The target is gp18, a domain-containing protein annotated as a cyanophage Pam3 baseplate plug, from an unclassified member of the Caudoviricetes. The sequence shown may be one domain of it. The binding site spans a helix, neighbouring strands and several loops, including the N-terminal segment.

Target sequence: MANNIIIPISSYPDQTFSIELDGIPLQMRVYWSTFNDKMRQLVEEENGPEIYGAWHMDIVGSDIELYGLGIVQGCDIIEPYSIPELGGFFVGNIEGKASEITYDSLGSEHVLMYILKENLQDFYTAIGYRNATI

Starting binder, a 118-residue nanobody (VHH): EVQLVESGGGLVQPGGSLTLSCAASGFTLSIFYMAWYRQAPGKKRELVAGIAINGRANYMDSVKGRFTISRDNAKNSVYLQMNSLRAEDTAVYYCAARFGLGSGYDYWGQGTLVTVSS

Computed backbone of the complex, before any changes:
């Protein structure tokens, strides 16, 4: 079995890098984006300066263009887009603890992982993910 | 089927050494938090050592310096090297795996008995 990949994310809030996944060259962008709606802005003004946001990613290749994907726990981030050339992306806590992804945690306490195409179905089965082979 | 299978337990004299192995099947363990737990008769199961996805190890205080956890992702296995064994290390040792999807669900092996006796 080949090893799955931990995506090499730095501490910078907006980063772009090249990576090859399952033999496919990709440009990835990983960035923090604040929630930009009027109701949230009003809450921040009333409650102080805390900025609410979430991590996002873009994945660009010759036949692949995905923008603004939320980096969230609990799912394969690219599964909804049905990309047969790729495996899947998951976020994990390095100790398997239940904890929320924060501005400071991605690349440290939380890691973005790429599950190789050859490993994907076994991984889905092992974690009980909804698309495990029947 | 997901399985964790421990081996390497046995009877050993105080001051001796054992290596426990945990082989995973049905999944690739490289992106799972892996841990060794132990349970002595009449006691609660306790975390002995863990190894994070990034390779960082942690240990309970009483085993620091004596036990070493490691993983070999190419062999889909986790090990616990136990040195300078003491009578209080006598327990059934369990391998456990956790991914951390927020479910908190761990897979457990059947356990392997370590007996430290003079």
């Amino acid at each position: 079995m080949a090893n799955n990949i931990i995506i090499p994310i730095s501490s910078y809030p907006d980063q772009t890098f090249s990576i090859e996944l399952d033999g496919i060259p990709l440009q990835m962008r990983v960035y923090w984006s604040t929630f930009n709606d009027k109701m949230r802005q009003l809450v921040e003004e009333e409650n102080g300066p805390e900025i609410y946001g979430a991590w996002h990613m873009d994945i660009v290749g010759s036949d692949i263009e995905l923008y603004g994907l939320g980096i969230v726990q609990g799912c394969d981030i690219i599964e909804p887009y049905s990309i047969p050339e790729l495996g899947g992306f998951f976020v994990g806590n390095i100790e398997g603890k239940a904890s929320e992804i924060t501005y400071d945690s991605l690349g440290s306490e939380h890691v973005l992982m790429y599950i190789l195409k050859e490993n994907l179905q076994d991984f889905y089965t092992a974690i009980g993910y909804r698309n495990a082979t029947i | 089927e997901v399985q964790l299978v421990e081996s390497g337990g046995g009877l050993v004299q105080p001051g001796g050494s054992l290596t426990l192995s945990c082989a995973a099947s049905g999944f690739t363990l490289s992106i799972f938090y892996m841990a060794w737990y132990r349970q002595a008769p009449g006691k609660k199961r306790e975390l002995v050592a863990g190894i994070a996805i990034n390779g960082r190890a942690n240990y309970m205080d009483s085993v620091k310096g004596r036990f070493t956890i490691s993983r070999d992702n190419a062999k889909n296995s986790v090990y616990l090297q136990m040195n300078s064994l003491r009578a209080e290390d006598t327990a059934v040792y369990y391998c456990a795996a956790r991914f951390g999807l927020g479910s908190g669900y761990d897979y457990w092996g059947q356990g392997t008995l370590v007996t430290v006796s003079s």

Every structure and binding outcome here is computed, not measured. Numbering is sequential along each chain and follows no antibody scheme.

At the start, the binder's CDR1 and CDR3 loops meet a hydrophobic patch formed by target Phe90, Met113, Phe123, Ala126 and Ile127. CDR2 lies against target Ile6 and Ile94, while binder Tyr33 and Arg98 engage the target loop carrying Glu95 and Gly96.

## Step 1: I31V

The CDR1 replacement I31V is predicted to improve binding and is carried forward. Binder Ile31 rests on target Met113 and Phe123; valine keeps both and adds Ile115. The shorter branched side chain may settle more easily into this patch, although binder Arg98 loses its hydrogen bond to the target Gly96 backbone.

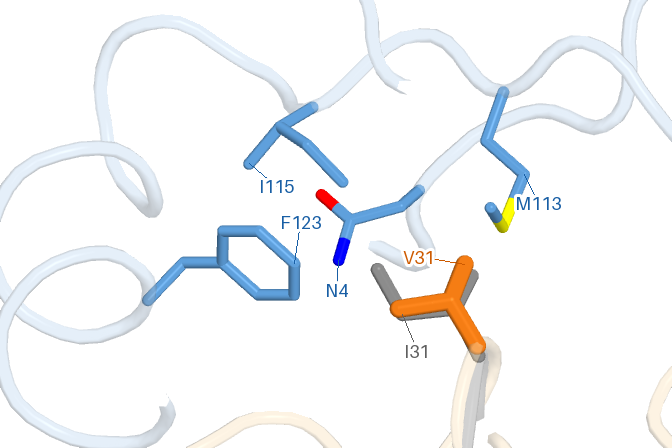
I31V, with the old side chain in gray, the new one in orange, and target Asn4, Met113, Ile115 and Phe123 in blue. Dashes in these pictures mark polar contacts in a single prediction; the discussion ignores those that don't recur across predictions.

## Step 2: N54R

N54R, in CDR2, is predicted to weaken binding sharply, so the running best stands. Binder Asn54 only grazes target Ile94, and the arginine variant cannot be placed reliably on the target. A long, charged side chain may fit poorly here, but so slight an original contact does not explain the loss.

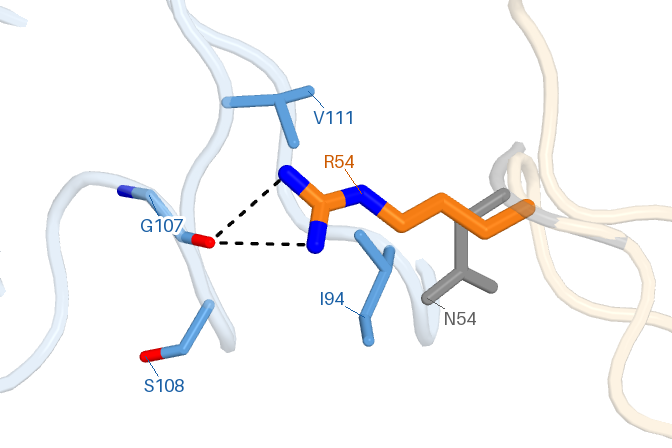
N54R beside target Ile94, Gly107, Ser108 and Val111.

## Step 3: S30V and L101V

Together, S30V and L101V are expected to hurt, and neither is kept. In CDR1, Ser30 brushes target Asn3 and Asn4, whereas Val30 rests on Asn4, which also gains a hydrogen bond from binder Thr28. In CDR3, shortening Leu101 trades target Gly74 and Ile127 for Phe90. Leucine's reach may matter, but the two effects cannot be separated.

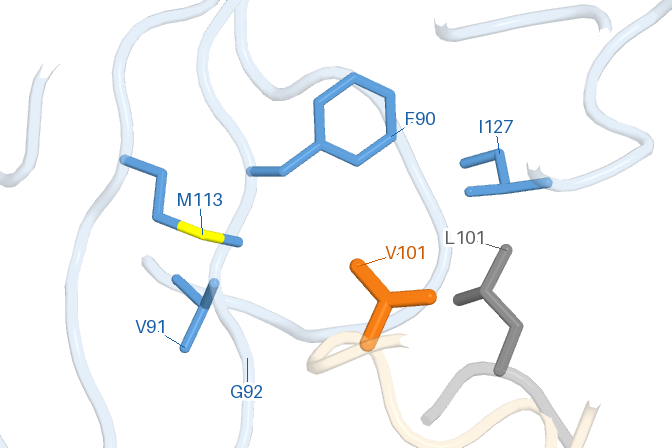
L101V near target Phe90, Met113 and Ile127, with the old binder laid onto the new pose.

## Step 4: T28M and Y33R

The CDR1 pair T28M and Y33R is predicted to impair binding severely and is dropped. Binder Thr28 lightly touches the target's first four residues and Asn119, while Tyr33 lies against target Glu95. The variant has no dependable pose. Arginine could in principle pair with the glutamate, but nothing shows that it does, and either replacement could be responsible.

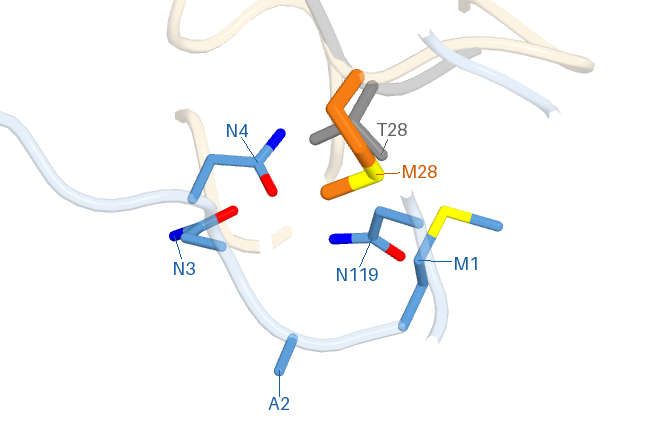
T28M among target Met1, Ala2, Asn3, Asn4 and Asn119.

## Step 5: V31I and R98Q

Combining V31I with R98Q is predicted to diminish binding greatly, leaving the running best unchanged. Binder Val31 sits on target Met113, Ile115 and Phe123, and Arg98 in CDR3 hydrogen-bonds to the target Glu95 backbone while lying against Gly96. No convincing complex emerges for the variant. Since Ile31 merely restores the starting residue, suspicion falls mainly on the shorter, uncharged glutamine.

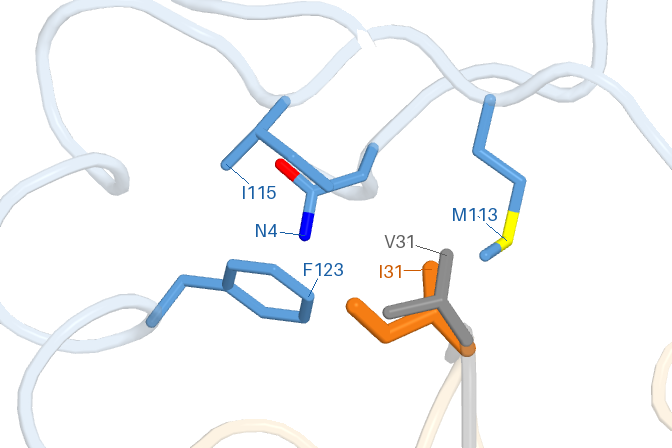
V31I with target Asn4, Met113, Ile115 and Phe123.

## Step 6: I53V

I53V, in CDR2, is predicted to strengthen binding and joins the running best. Like isoleucine, valine contacts target Ile6 and Ile94 and shares a main-chain hydrogen bond with Ile94. Elsewhere, binder Arg56 gains a salt bridge with target Glu109, and binder Leu101 reaches target Tyr129. Removing one carbon may let the binder seat itself differently while preserving the local packing.

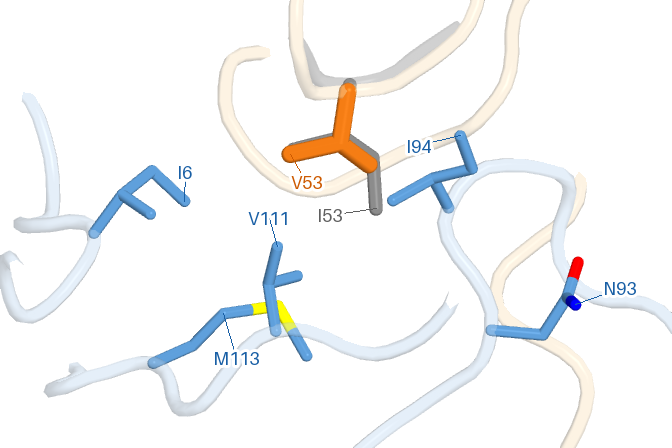
I53V near target Ile6, Asn93, Ile94, Val111 and Met113.

## Step 7: R98Y

On its own, R98Y is expected to hurt badly and is not retained. Binder Arg98 holds the target backbone at Glu95 and leans on Gly96; with tyrosine, the binder's position becomes uncertain. A rigid aromatic ring probably cannot substitute for a flexible, positively charged hydrogen-bond donor along this loop.

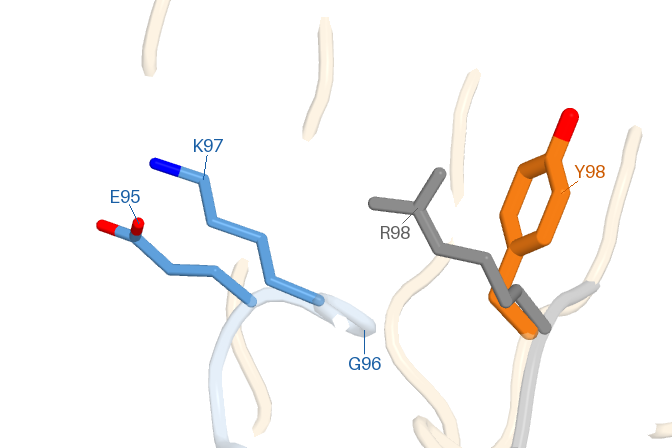
R98Y beside target Glu95, Gly96 and Lys97.

## Step 8: A52Y and F99P

A52Y with F99P is predicted to weaken binding drastically, and both are discarded. Binder Ala52 in CDR2 abuts target Ile94, and Phe99 in CDR3 spans target Phe90, Met113, Phe123 and Ile127. The variant lacks a reliable pose. Tyrosine may crowd CDR2, while proline removes the aromatic ring and constrains the CDR3 backbone; either could account for the result.

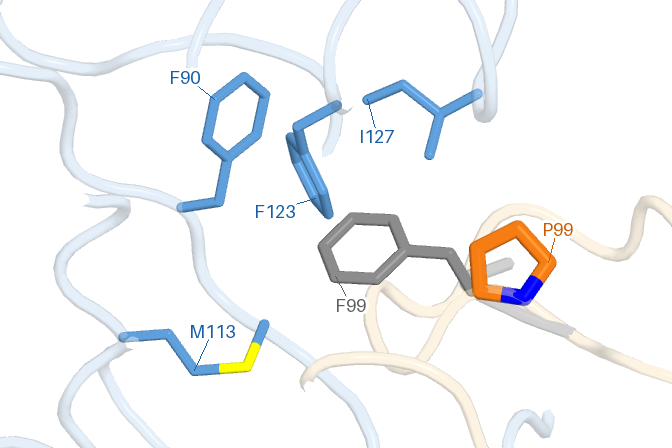
F99P with target Phe90, Met113, Phe123 and Ile127.

## Step 9: R98Y and L101H

Pairing R98Y with L101H is predicted to impair binding greatly, so the running best holds. Binder Arg98 normally engages target Glu95 and Gly96, and binder Leu101 meets target Gly74, Ile127 and Tyr129. The new contacts cannot be assigned with confidence. R98Y alone already produces a large predicted loss, so little can be learned about the more polar histidine.

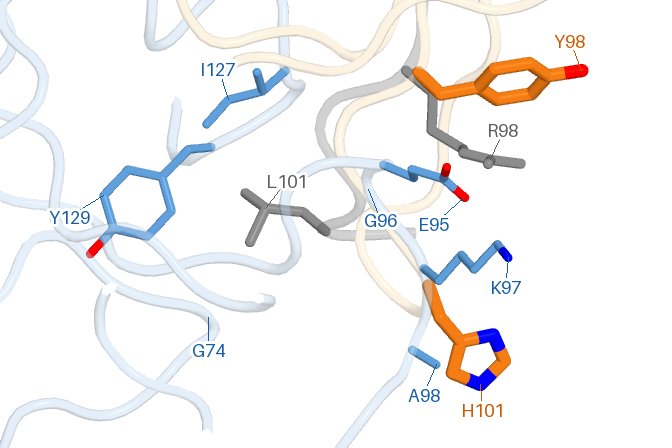
L101H and R98Y near target Gly74, Glu95, Gly96, Ile127 and Tyr129, with the variant laid onto the earlier design's pose.

## Step 10: A52L and N54K

The CDR2 replacements A52L and N54K are expected to hurt severely and are set aside. Binder Ala52 and Asn54 both lie against target Ile94 in the running best, but the variant has no trustworthy placement. As in steps 2 and 8, larger side chains at these positions accompany a large loss, suggesting limited room around Ile94.

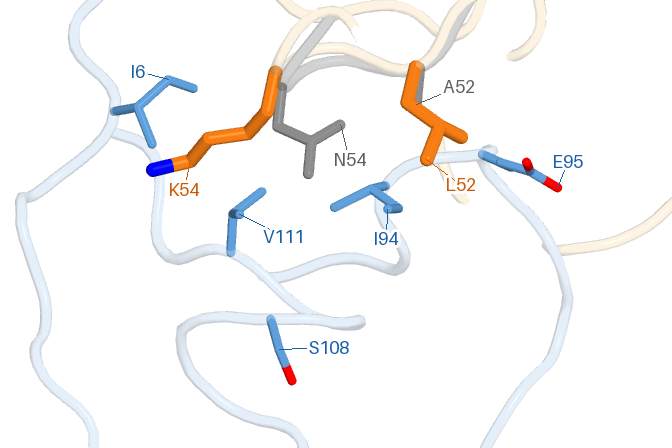
A52L and N54K near target Ile6, Ile94 and Glu95, with the variant laid onto the earlier design's pose.

## Step 11: S30T and F32L

In CDR1, S30T and F32L are predicted to diminish binding sharply, and neither is adopted. Binder Ser30 hydrogen-bonds to the backbone of target Asn4, a residue that Thr30 only skims. Binder Phe32 rests on target Phe123 and Ile127, whereas Leu32 meets Gly92, Ile94, Val111 and Met113 in a shifted pose.

Binder Gly100 gains a main-chain hydrogen bond with target Asn93, but binder Val2 and Phe27 leave target Ala126, and binder Val31 leaves target Met113. The ring may help hold the binder against the helix, though its effect is not isolated.

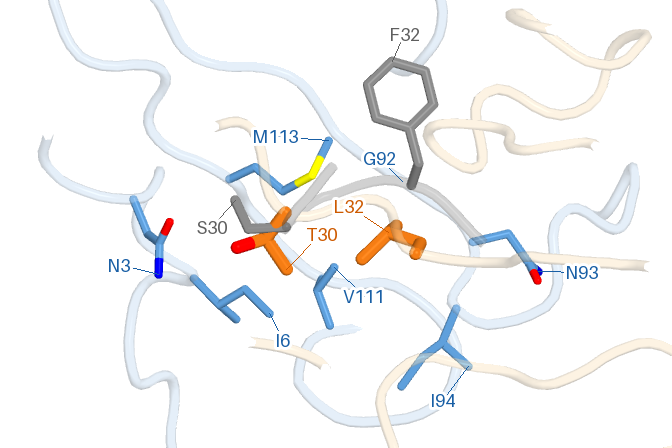
F32L and S30T with target Asn3, Gly92, Ile94, Val111 and Met113.

## Step 12: G26R and F32V

G26R plus F32V is predicted to weaken binding and is not carried forward. In CDR1, Gly26 scarcely reaches target Asp122, while Arg26 forms a salt bridge with it. Val32, however, gives up target Phe123 and Ile127 and finds no stable partner.

Binder Thr28, Ser30 and Val31 gain contacts with target Asn3 or Asn4, but Val31 loses target Ile115 and Phe123, and binder Arg56 loses its salt bridge. The gains at the edge apparently do not offset the lost hydrophobic packing.

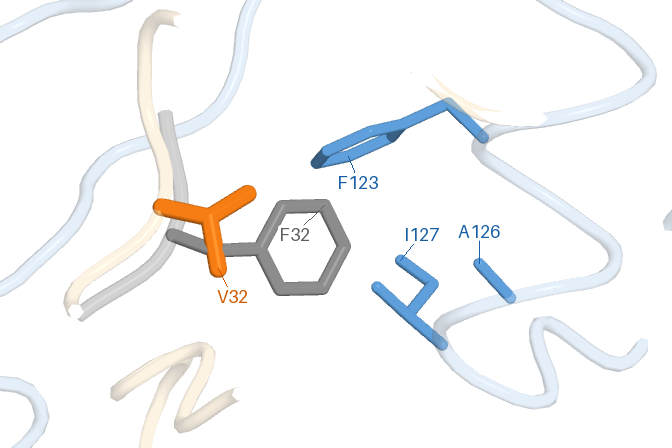
F32V beside target Phe123, Ala126 and Ile127.

## Step 13: R98D and F99V

The adjacent CDR3 replacements R98D and F99V are predicted to impair binding severely, and the running best remains. No reliable pose is obtained. Aspartate reverses the charge of the binder residue that engages target Glu95 and Gly96, possibly repelling the glutamate. Valine offers much less surface than binder Phe99 does to the target's hydrophobic patch. Both may contribute.

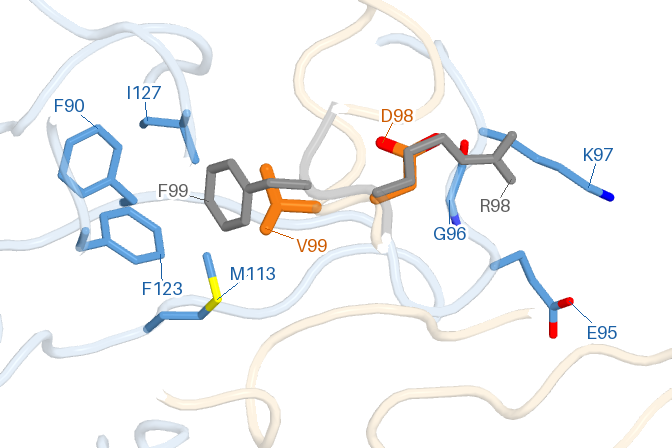
F99V and R98D with target Phe90, Glu95, Gly96, Met113, Phe123 and Ile127.

## Step 14: F99L

F99L is expected to hurt and is rejected. Binder Phe99 contacts target Phe90, Met113, Phe123 and Ile127, whereas leucine makes no persistent contact with the target. The salt bridge from binder Arg56 to target Glu109 also disappears. Hydrophobicity alone seems insufficient here: the patch probably needs the ring's size and flat shape.

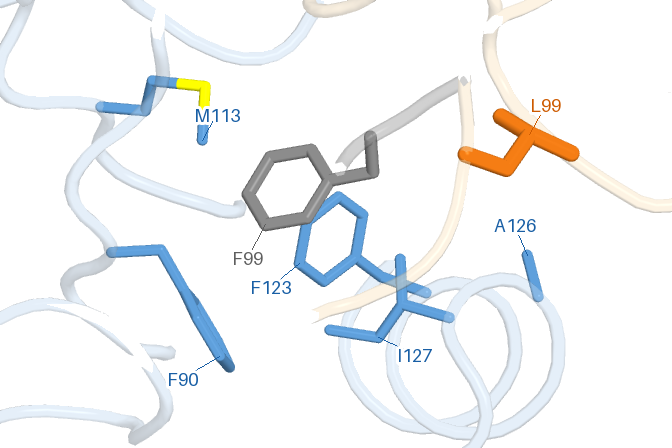
F99L near target Phe90, Met113, Phe123, Ala126 and Ile127.

## Step 15: T28A and S30D

Made together in CDR1, T28A and S30D are predicted to boost binding, and both are kept. Binder Ala28 rests on target Met1, as threonine does. Binder Asp30 preserves serine's hydrogen bond to the target Asn4 backbone and adds packing and a hydrogen bond to its side chain. A carboxylate is a good acceptor for asparagine's amide, which may explain the gain, although alanine could also contribute.

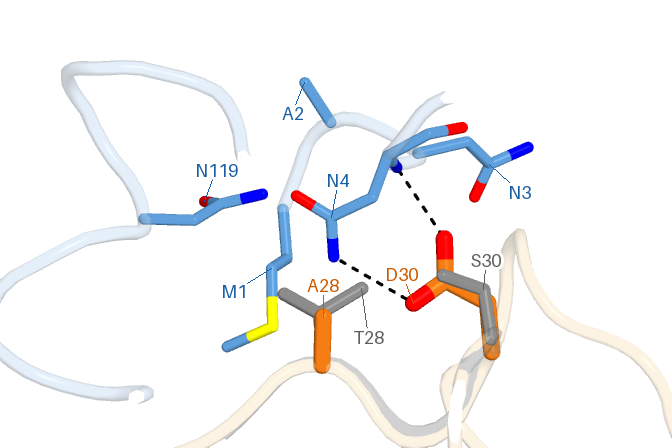
T28A and S30D beside target Met1, Ala2, Asn3, Asn4 and Asn119.

## Step 16: Y33F and Y107L

Y33F and Y107L are expected to help and enter the running best. Binder Phe33 still lies against target Glu95, so that contact does not require the hydroxyl. In CDR3, Tyr107 packs against target Ala126 and hydrogen-bonds to its backbone, while Leu107 only brushes it.

Meanwhile, binder Asp30 gains contact with target Asn3, binder Asn58 hydrogen-bonds to target Glu95, and binder Asp106 meets target Ile127. These scattered gains may outweigh the local loss, but neither replacement can be credited alone.

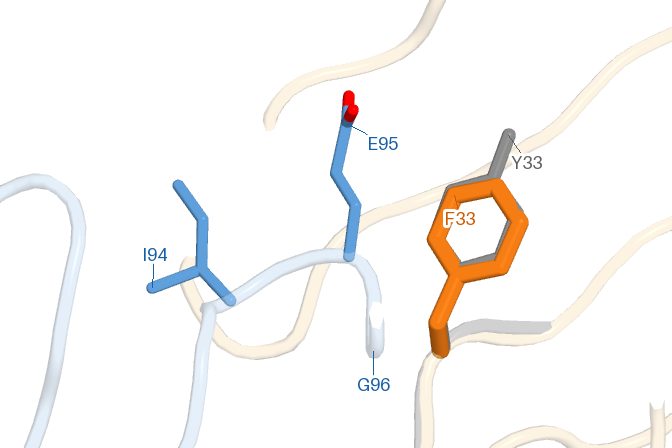
Y33F with target Ile94, Glu95 and Gly96.

## Step 17: G26R and V53T

With G26R and V53T, predicted binding is essentially unchanged, and the running best stays. Binder Gly26 grazes target Met1 and Asp122; arginine packs against Asp122 and forms a salt bridge. Binder Thr53 keeps the main-chain hydrogen bond with target Ile94 but loses valine's packing against Ile6 and Ile94, while binder Leu107 settles onto target Ala126. The added contacts may balance the cost of a polar group at a hydrophobic site.

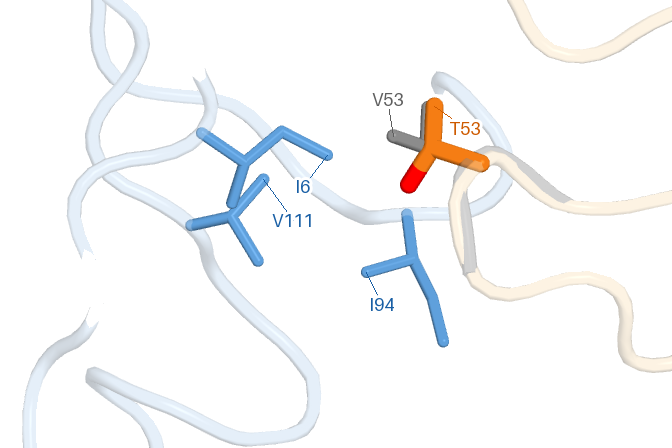
V53T near target Ile6, Ile94 and Val111.

## Step 18: D106E and L107Y

The CDR3 pair D106E and L107Y is predicted to diminish binding and is dropped. Where leucine barely reaches target Ala126, Tyr107 restores packing and a hydrogen bond to the backbone. Binder Glu106, however, loses aspartate's contact with target Ile127, and binder Asp30 and Leu101 lose target Asn3 and Tyr129, respectively. Whichever replacement is responsible, a regained hydrogen bond need not improve the whole interface.

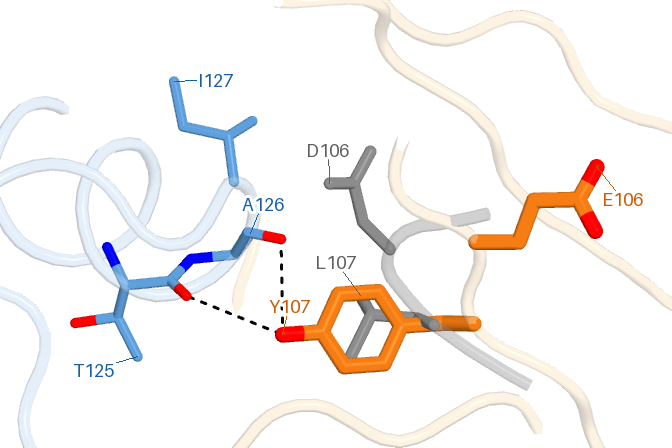
L107Y and D106E beside target Thr125, Ala126 and Ile127.

## The final design and the target's preferences

The overall best is the design from step 16, carrying T28A, S30D, I31V, Y33F, I53V and Y107L. It is predicted to bind far better than the start, and its interface is modelled with confidence.

Final sequence: EVQLVESGGGLVQPGGSLTLSCAASGFALDVFFMAWYRQAPGKKRELVAGIAVNGRANYMDSVKGRFTISRDNAKNSVYLQMNSLRAEDTAVYYCAARFGLGSGYDLWGQGTLVTVSS

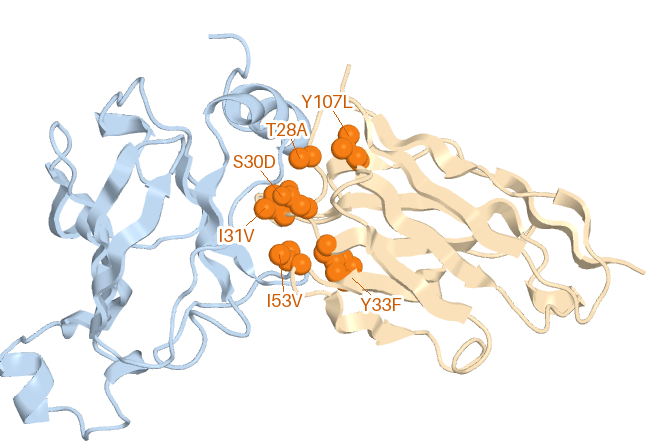
The final complex, with the target in pale blue, the binder in pale orange and side chains that differ from the start as orange spheres.

The predictions favor a binder that covers the target's hydrophobic patch around Phe90, Met113, Phe123 and Ile127. Phenylalanine at binder position 99 has the most direct support, with valine preferred over isoleucine at 31; the evidence for Phe32 and Leu101 comes from paired replacements. Binder Val2 and Phe27 extend this surface to target Ala126. Against target Ile94, the preference is for a compact CDR2, with Ala52, Asn54 and a hydrophobic Val53 whose main chain bonds to the target.

Around this core, the favored polar contacts run from binder Arg98 to the target Glu95 and Gly96 backbone, from binder Asp30 to target Asn4, and from binder Asn58 to target Glu95, which also supports an aromatic ring at binder position 33. The predictions argue against replacing binder Arg98, shrinking the rings at 32 or 99, and placing bulky residues at 52 or long basic ones at 54. An added peripheral salt bridge brings no net predicted gain when hydrophobic packing is lost alongside it.